# Fitting a nanobody to a phage deoxyribonucleotidase

How does a binder grip a surface where aromatic rings sit among charged and polar groups? It has to cover the rings while replacing the hydrogen bonds their neighbors make with water. That is the problem at this site, a stretch of helices and loops on the 5'(3')-deoxyribonucleotidase of Bacillus phage SPbeta.

Target sequence: MKKVIAIDMDQVLADLLSDWVAYINTYDDPFLKEKDILCWDIKKYTNTNNNVYRHLDYDLFRNLNVIEGSQRVTKELMKKYEVYVVTTATNHPDSLKAKLEWLTEYFPFIPHSNVVLCGNKNIIKADIMIDDGIHNLESFEGMKILFDAPHNRNENRFIRVMNWEEIERKLL

Starting nanobody: EVQLVESGGGLVQPGGSLRLSCAASGFTYTLKADYWVRQAPGKGLEWVSEISAYSGTTKYADSVEGRFTISRDNAKNTLYLQMNSLRPEDTAVYYCAKLVRGDGPTGSAQPSRGQGTLVTVSS

This is the structural model for those sequences.
Amino acid sequence: MKKVIAIDMDQVLADLLSDWVAYINTYDDPFLKEKDILCWDIKKYTNTNNNVYRHLDYDLFRNLNVIEGSQRVTKELMKKYEVYVVTTATNHPDSLKAKLEWLTEYFPFIPHSNVVLCGNKNIIKADIMIDDGIHNLESFEGMKILFDAPHNRNENRFIRVMNWEEIERKLL
Amino acid sequence: EVQLVESGGGLVQPGGSLRLSCAASGFTYTLKADYWVRQAPGKGLEWVSEISAYSGTTKYADSVEGRFTISRDNAKNTLYLQMNSLRPEDTAVYYCAKLVRGDGPTGSAQPSRGQGTLVTVSS
């Protein structure tokens, strides 16, 4: 029986932070730098009174950049593992639709039955989890791989990977 | 390089109307959305309106909703802001902004903002 990998979407397959910062920088001055965002409370790093969370909508999620190497390495992982994409869904139906459409376009080799849209990842059972979220890895029972991001840079309890090439070397 | 040029600003009386234009030139690959932002004297930049490149969905700040209409002519690569029922508090320099993406699906989105056009609403 193949081992099961649970792969996070945001900041692992899809570059949420870069696009969110770019939206904010249409009205923030000086420009917000991605590297300076050390937690998900992104508002505290801005110089604006505008609602920065307004940008978390269908159009943002539908049009996120693909993280380099993720398509190729995920396709290779599927030869050896059962691969699931597990993503935290919000109460916004348009975000759910956008995420599914995005995965269909950029990861068409992942069957829809292998996509999990959830509110809390605590009930997910898998052998390996690749996630940028410390709280998701803390509650996971299995091999924990931390995908590098500014908001987790000070964490050293987990196996850290900087990119998809490192995932390839570790798991393939 | 993307260049954005706003026009259509001027002096108008309260209750009046203006139509702003933003002509884009240069390489404008992969637009996520087009925006209008404004800066009143002595204030920071305020997000005013946006229109999605894909869905055409429009959004407005509460202060302008019902009075302003954003639109885009893709054939002319031009963004518009129709401003009706203008108030003195709408006095600002208005900037258009675009998000552009680098090469392919892994390129980063980058903001580009014009030099602005002044709108003065005064008796």

Every structure and binding effect here is computed rather than measured. Numbering is sequential along each chain, with no antibody scheme. Each variant is built on and compared with the current lead, initially the starting nanobody.

## T106D

Does T106D make a worse binder? Prediction: no, it binds about the same.

In the binder's CDR3 loop, threonine rests against target E68. Aspartate instead lies near the like-charged target D15, and two hydrogen bonds to target N65 disappear. The contacts don't explain why this is tolerated.

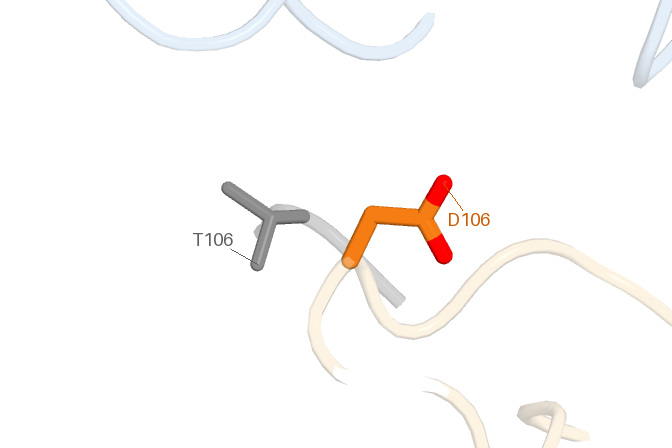
T106D, overlaid with the old side chain gray and the new orange; target residues, blue in other close-ups, are too distant to draw. The close-ups each come from a single predicted structure, whose polar contacts are dashed; the description keeps to bonds found in a majority of the models.

## P105F/T106I/A109H

How does P105F/T106I/A109H compare with the current lead? Prediction: it probably matches it.

The pose shifts. In CDR3, F105 and H109 turn glancing contacts into packing around target T26, while I106 leaves target E68. Gains and losses may cancel.

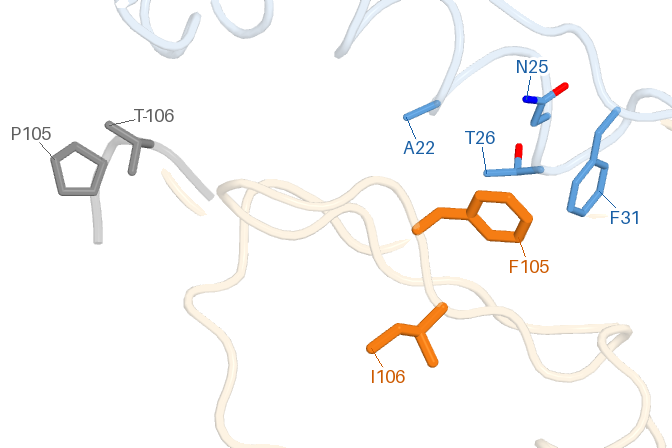
P105F and T106I, old binder overlaid on the new pose, with target A22, N25, T26 and F31.

## Y54S/P105Y/T106S

Is binding diminished in Y54S/P105Y/T106S? Prediction: no, it is undiminished.

In CDR2, serine replaces the tyrosine's packing against target N63 with a hydrogen bond, perhaps a fair trade. Neither new CDR3 residue holds a steady contact.

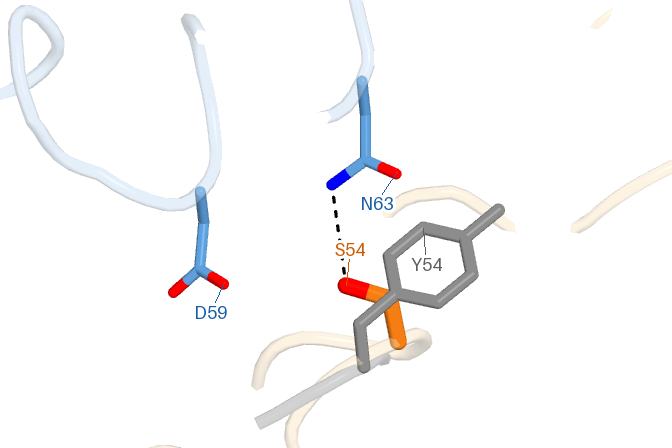
Y54S with target D59 and N63.

## A33I/E50K/Y54H

Does A33I/E50K/Y54H disrupt association? Prediction: yes, it does.

Locally, much looks attractive: I33 in CDR1 meets target Y23, and K50 in CDR2 turns a repulsion with target D57 into a salt bridge. But H54 only grazes target N63, and binder K32 loses its salt bridge to target D19. Those losses may dominate, though no single substitution can be blamed.

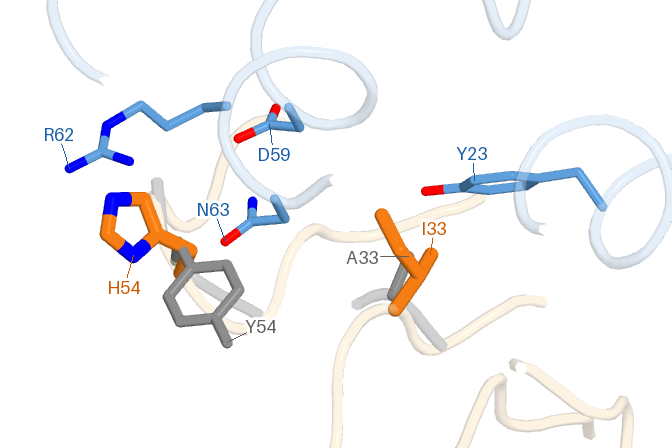
Y54H and A33I with target Y23, D59, R62 and N63.

## Y35W

Is the nanobody a worse binder after Y35W? Prediction: no, about the same.

The larger CDR1 ring still covers target Y23 and T26 and adds a hydrogen bond to T26. Binder W47 and L99 each lose some packing, possibly offsetting it.

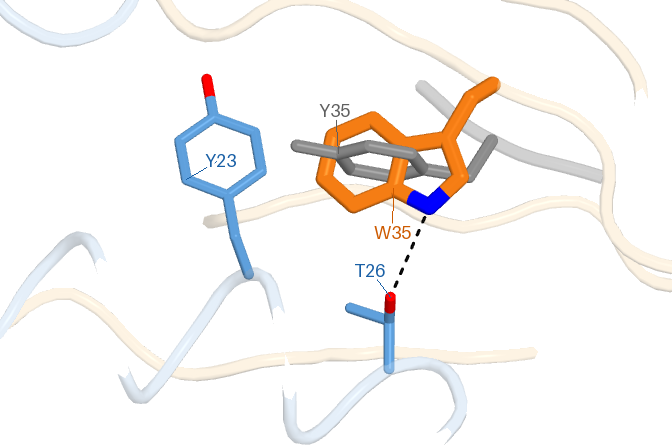
Y35W with target Y23 and T26.

## S108K

How does S108K fare against the current lead? Prediction: it probably outperforms it.

This CDR3 serine only brushes target S18 and N65. Lysine, long and positive, reaches target E34 and forms a salt bridge, the likely source of the gain. Binder P105 also settles against target Y106. S108K is carried forward.

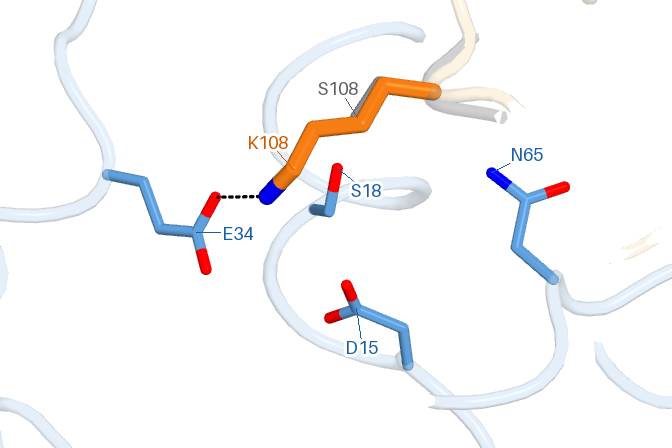
S108K with target D15, S18, E34 and N65.

## P111T

Does P111T diminish binding? Prediction: no, binding is enhanced.

Threonine keeps the CDR3 proline's packing against target N25, T26 and F31 and, unlike proline, can donate a hydrogen bond, here to the backbone of target A22. Nearby, binder A109 engages target S18 and D19, suggesting a better-seated loop. P111T joins the lead.

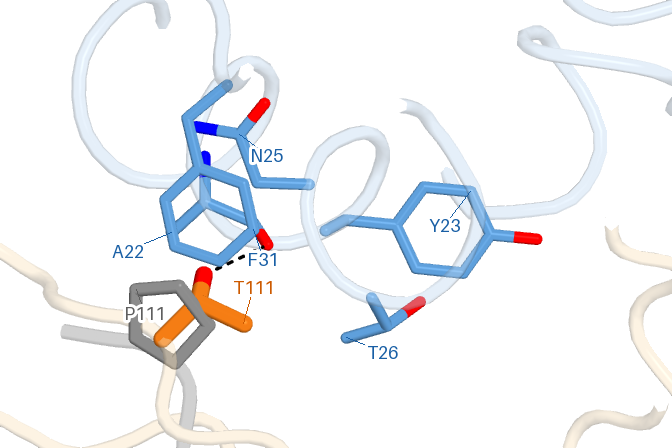
P111T with target A22, Y23, N25, T26 and F31.

## A53G/D103L/G107S

Is association disrupted by A53G/D103L/G107S? Prediction: no, it is unaffected.

Binder positions 53 in CDR2 and 103 in CDR3 have no lasting target contact before or after. Position 107 bonds to target N65 through its backbone, which serine can do too.

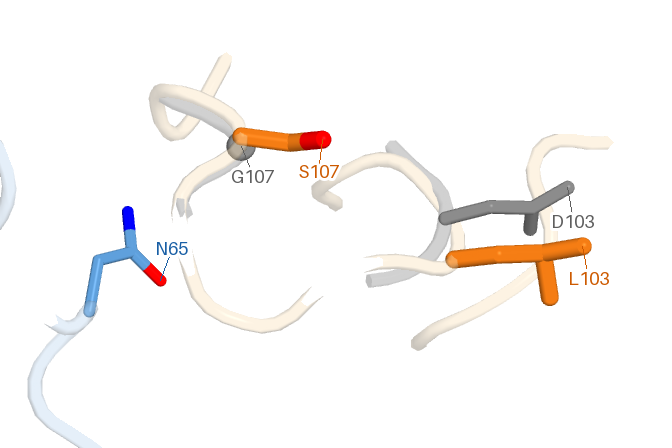
G107S and D103L with target N65.

## S55D/P105G/K108T

Does S55D/P105G/K108T make a worse binder? Prediction: yes, far worse.

In CDR2, D55 replaces a hydrogen bond to target D59 with a like-charge encounter. In CDR3, G105 gives up proline's hold on target V66 and Y106, and T108 loses the salt bridges that lysine now makes with both target D15 and E34. Each plausibly hurts, but their shares cannot be separated.

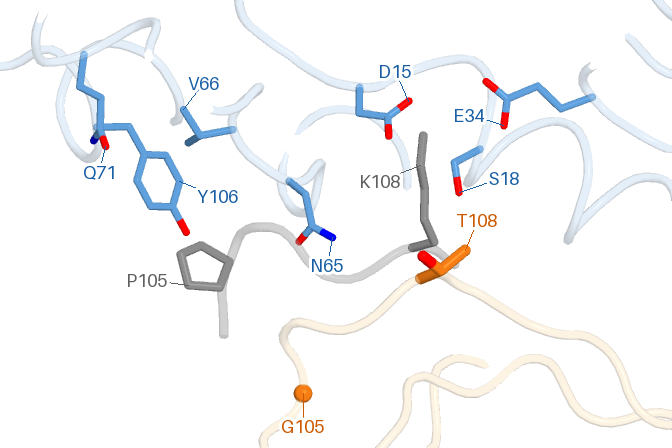
K108T and P105G with target residues including D15, E34, V66 and Y106.

## G107S

How does G107S alone compare with the current lead? Prediction: it probably matches it.

The CDR3 backbone keeps its hydrogen bond to target N65, and the added side chain finds no partner of its own.

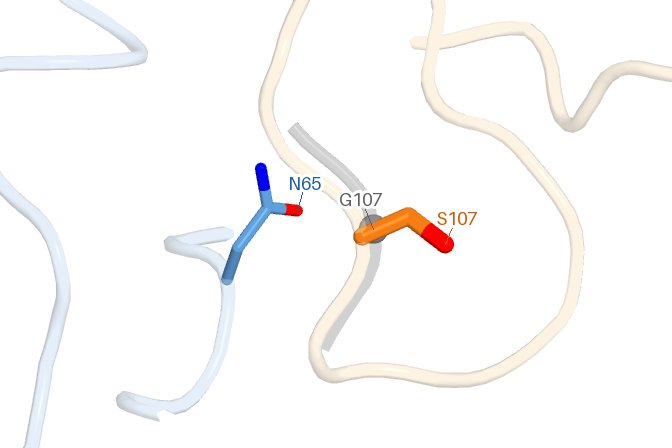
G107S with target N65.

## V100I

Is binding diminished with V100I? Prediction: no, it holds steady.

Neither side chain at this CDR3 position stays in touch with the target, so the extra carbon presumably has little to contribute.

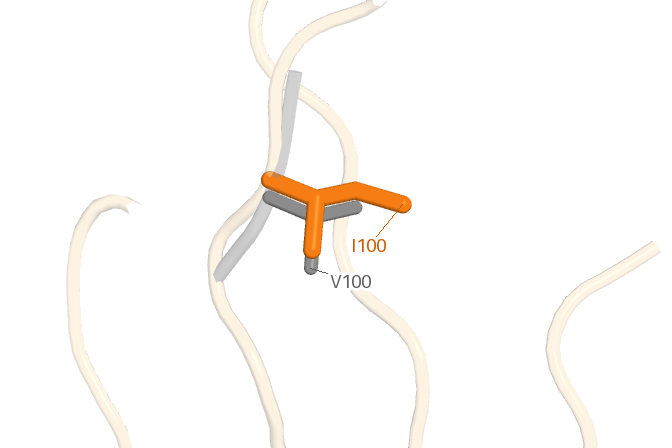
V100I, with no target residue near enough to draw.

## A109H

Does A109H disrupt association? Prediction: yes, association is weakened.

In CDR3, alanine fits against target D19 while its backbone bonds to target S18. Histidine hydrogen-bonds to target D19 and N65, but neighboring binder K108 loses both salt bridges. That cost may explain why A109H is tolerated in the earlier triple variant, which has no K108 to disturb.

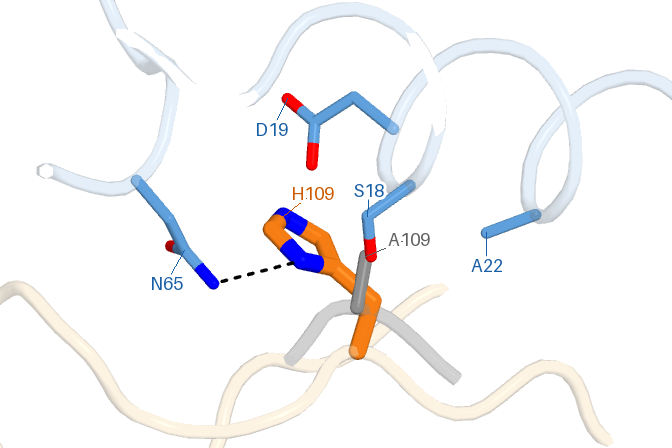
A109H with target S18, D19, A22 and N65.

## K32T/Y54E/P105L

Is K32T/Y54E/P105L a worse binder than the current lead? Prediction: yes, it binds worse.

T32 in CDR1 gains a hydrogen bond to target Y23 but forfeits the salt bridge to target D19. E54 abandons the CDR2 ring's packing against target Y58, R62 and N63. L105 in CDR3 still covers target V66 and Y106, so the other two are likelier causes, though neither is tested alone.

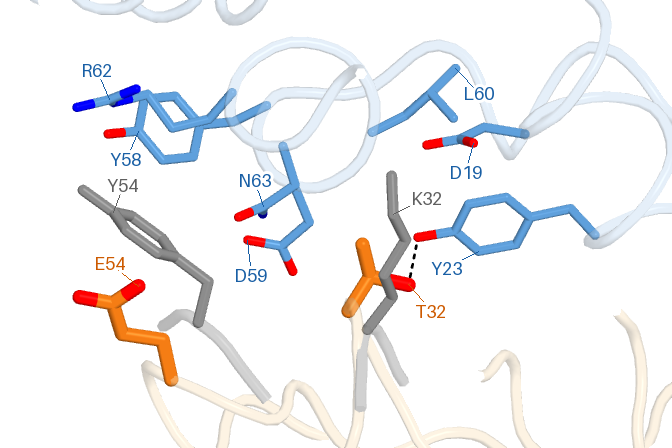
K32T and Y54E with target residues including D19, Y23, Y58, R62 and N63.

## S55T/G104D/G107S

How does S55T/G104D/G107S fare? Prediction: it probably matches the current lead.

T55 retains a hydroxyl in CDR2 and the hydrogen bond to target D59. In CDR3, position 104 remains unengaged and S107 preserves the backbone bond to target N65.

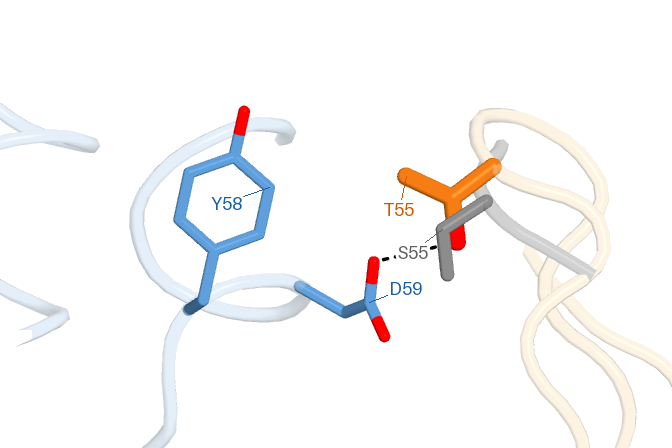
S55T with target Y58 and D59.

## K108R

Does K108R diminish binding? Prediction: no, it is undiminished.

Arginine bridges the same target acids, D15 and E34. This CDR3 position seems to need reach and positive charge, which either residue supplies.

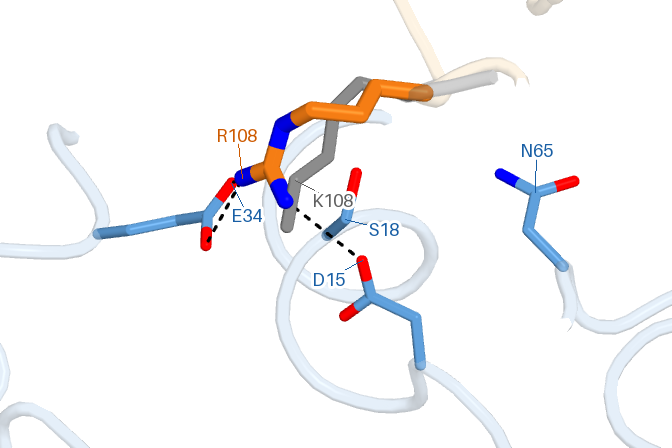
K108R with target D15, S18, E34 and N65.

## Y35N

Does Y35N disrupt association? Prediction: no, it is unaffected.

The smaller CDR1 residue keeps target T26 but lets go of target Y23. Binder A33 and E50 take up packing against that ring, perhaps compensating.

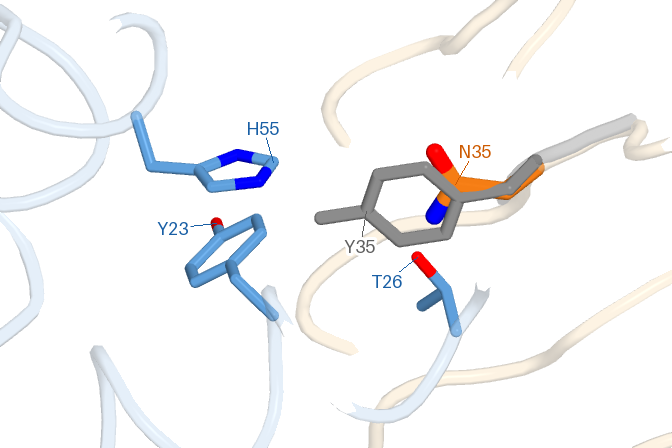
Y35N with target Y23, T26 and H55.

## Y54R/K108R/Q110S

Is binding worse after Y54R/K108R/Q110S? Prediction: no, about the same.

Like tyrosine, binder R54 in CDR2 lies against target R62 and N63, and a salt bridge to target E105 may offset repulsion from R62. In CDR3, R108 keeps both salt bridges, and position 110 still only skims target A22.

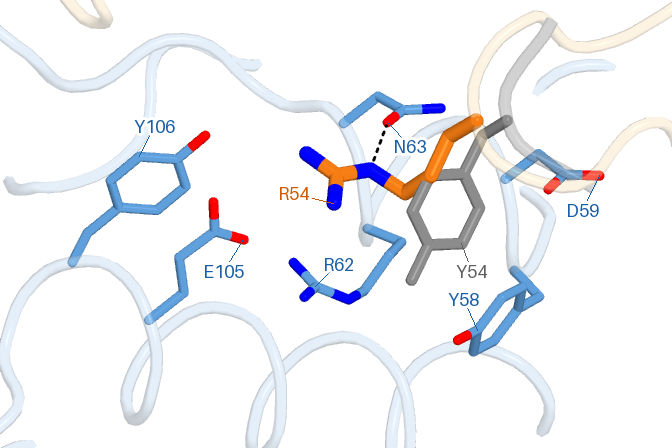
Y54R with target residues including R62, N63 and E105.

## E50Y/Y54L/T57N

How does E50Y/Y54L/T57N compare with the current lead? Prediction: it probably matches it.

All three sit in CDR2. Y50 removes the like charge near target D57, meets target H55 and hydrogen-bonds to target D59. L54 retains only target R62 among the tyrosine's partners, possibly cancelling that benefit. N57 stays peripheral.

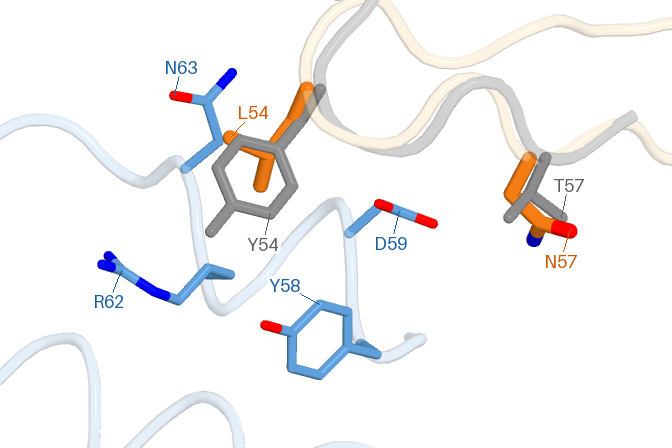
Y54L and T57N with target Y58, D59, R62 and N63.

## A53G/L99V/D103L

Is binding diminished in A53G/L99V/D103L? Prediction: no, it is enhanced.

In CDR3, the shorter valine keeps leucine's contacts with target A22 and Y23, while binder G53 and L103 make no steady contact. Elsewhere, binder K32 gains packing against target Y23, and binder Y35 against target H55, hinting at a closer fit. A53G/D103L gives no gain alongside G107S, which points toward L99V, although the three may work together. All are carried forward.

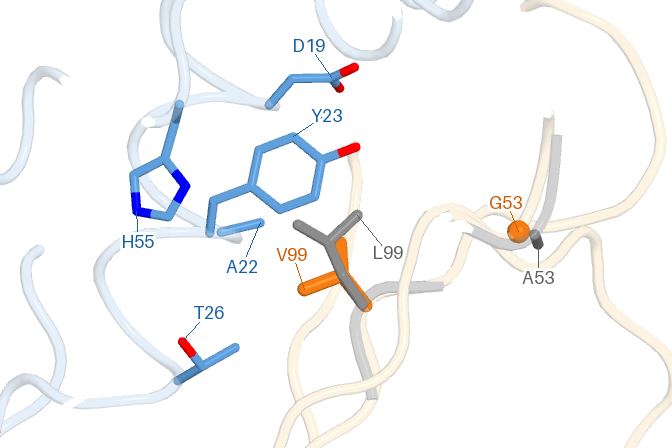
L99V and A53G with target D19, A22, Y23, T26 and H55.

## A53G/L99V/D103L/S108K/P111T

This combination is the best design overall, predicted to bind far better than the start, with a confidently modelled interface.

Final sequence: EVQLVESGGGLVQPGGSLRLSCAASGFTYTLKADYWVRQAPGKGLEWVSEISGYSGTTKYADSVEGRFTISRDNAKNTLYLQMNSLRPEDTAVYYCAKVVRGLGPTGKAQTSRGQGTLVTVSS

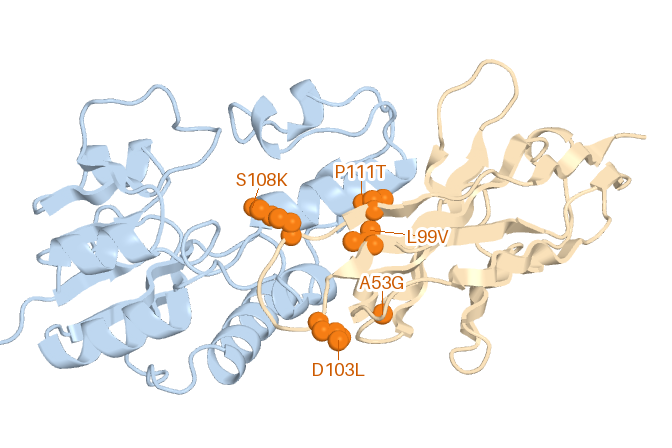
The final complex, target pale blue and binder pale orange, with side chains that differ from the start as orange spheres.

## What this target wants

The predictions favor long, positive side chains facing the target's acids: lysine or arginine at binder 108 for D15 and E34 and, less directly supported, lysine at 32 for D19. Against the target helix bearing A22, Y23 and T26, they favor threonine at 111, which both packs and hydrogen-bonds, and probably a compact hydrophobic residue at 99.

Around these, the modelled interface uses hydroxyls at binder 52 and 55 for target D59, and proline at 105 against target V66 and Y106. Framework L45 and W47, never varied, cover target Y27. Binder positions 35 and 54 accept several chemistries.

The predictions argue against bulk at binder 109 beside K108, and against combinations that put an acid next to target D59 or strip the salt bridges from binder 32 or 108. New contacts seem a poor trade when they cost those charge pairs.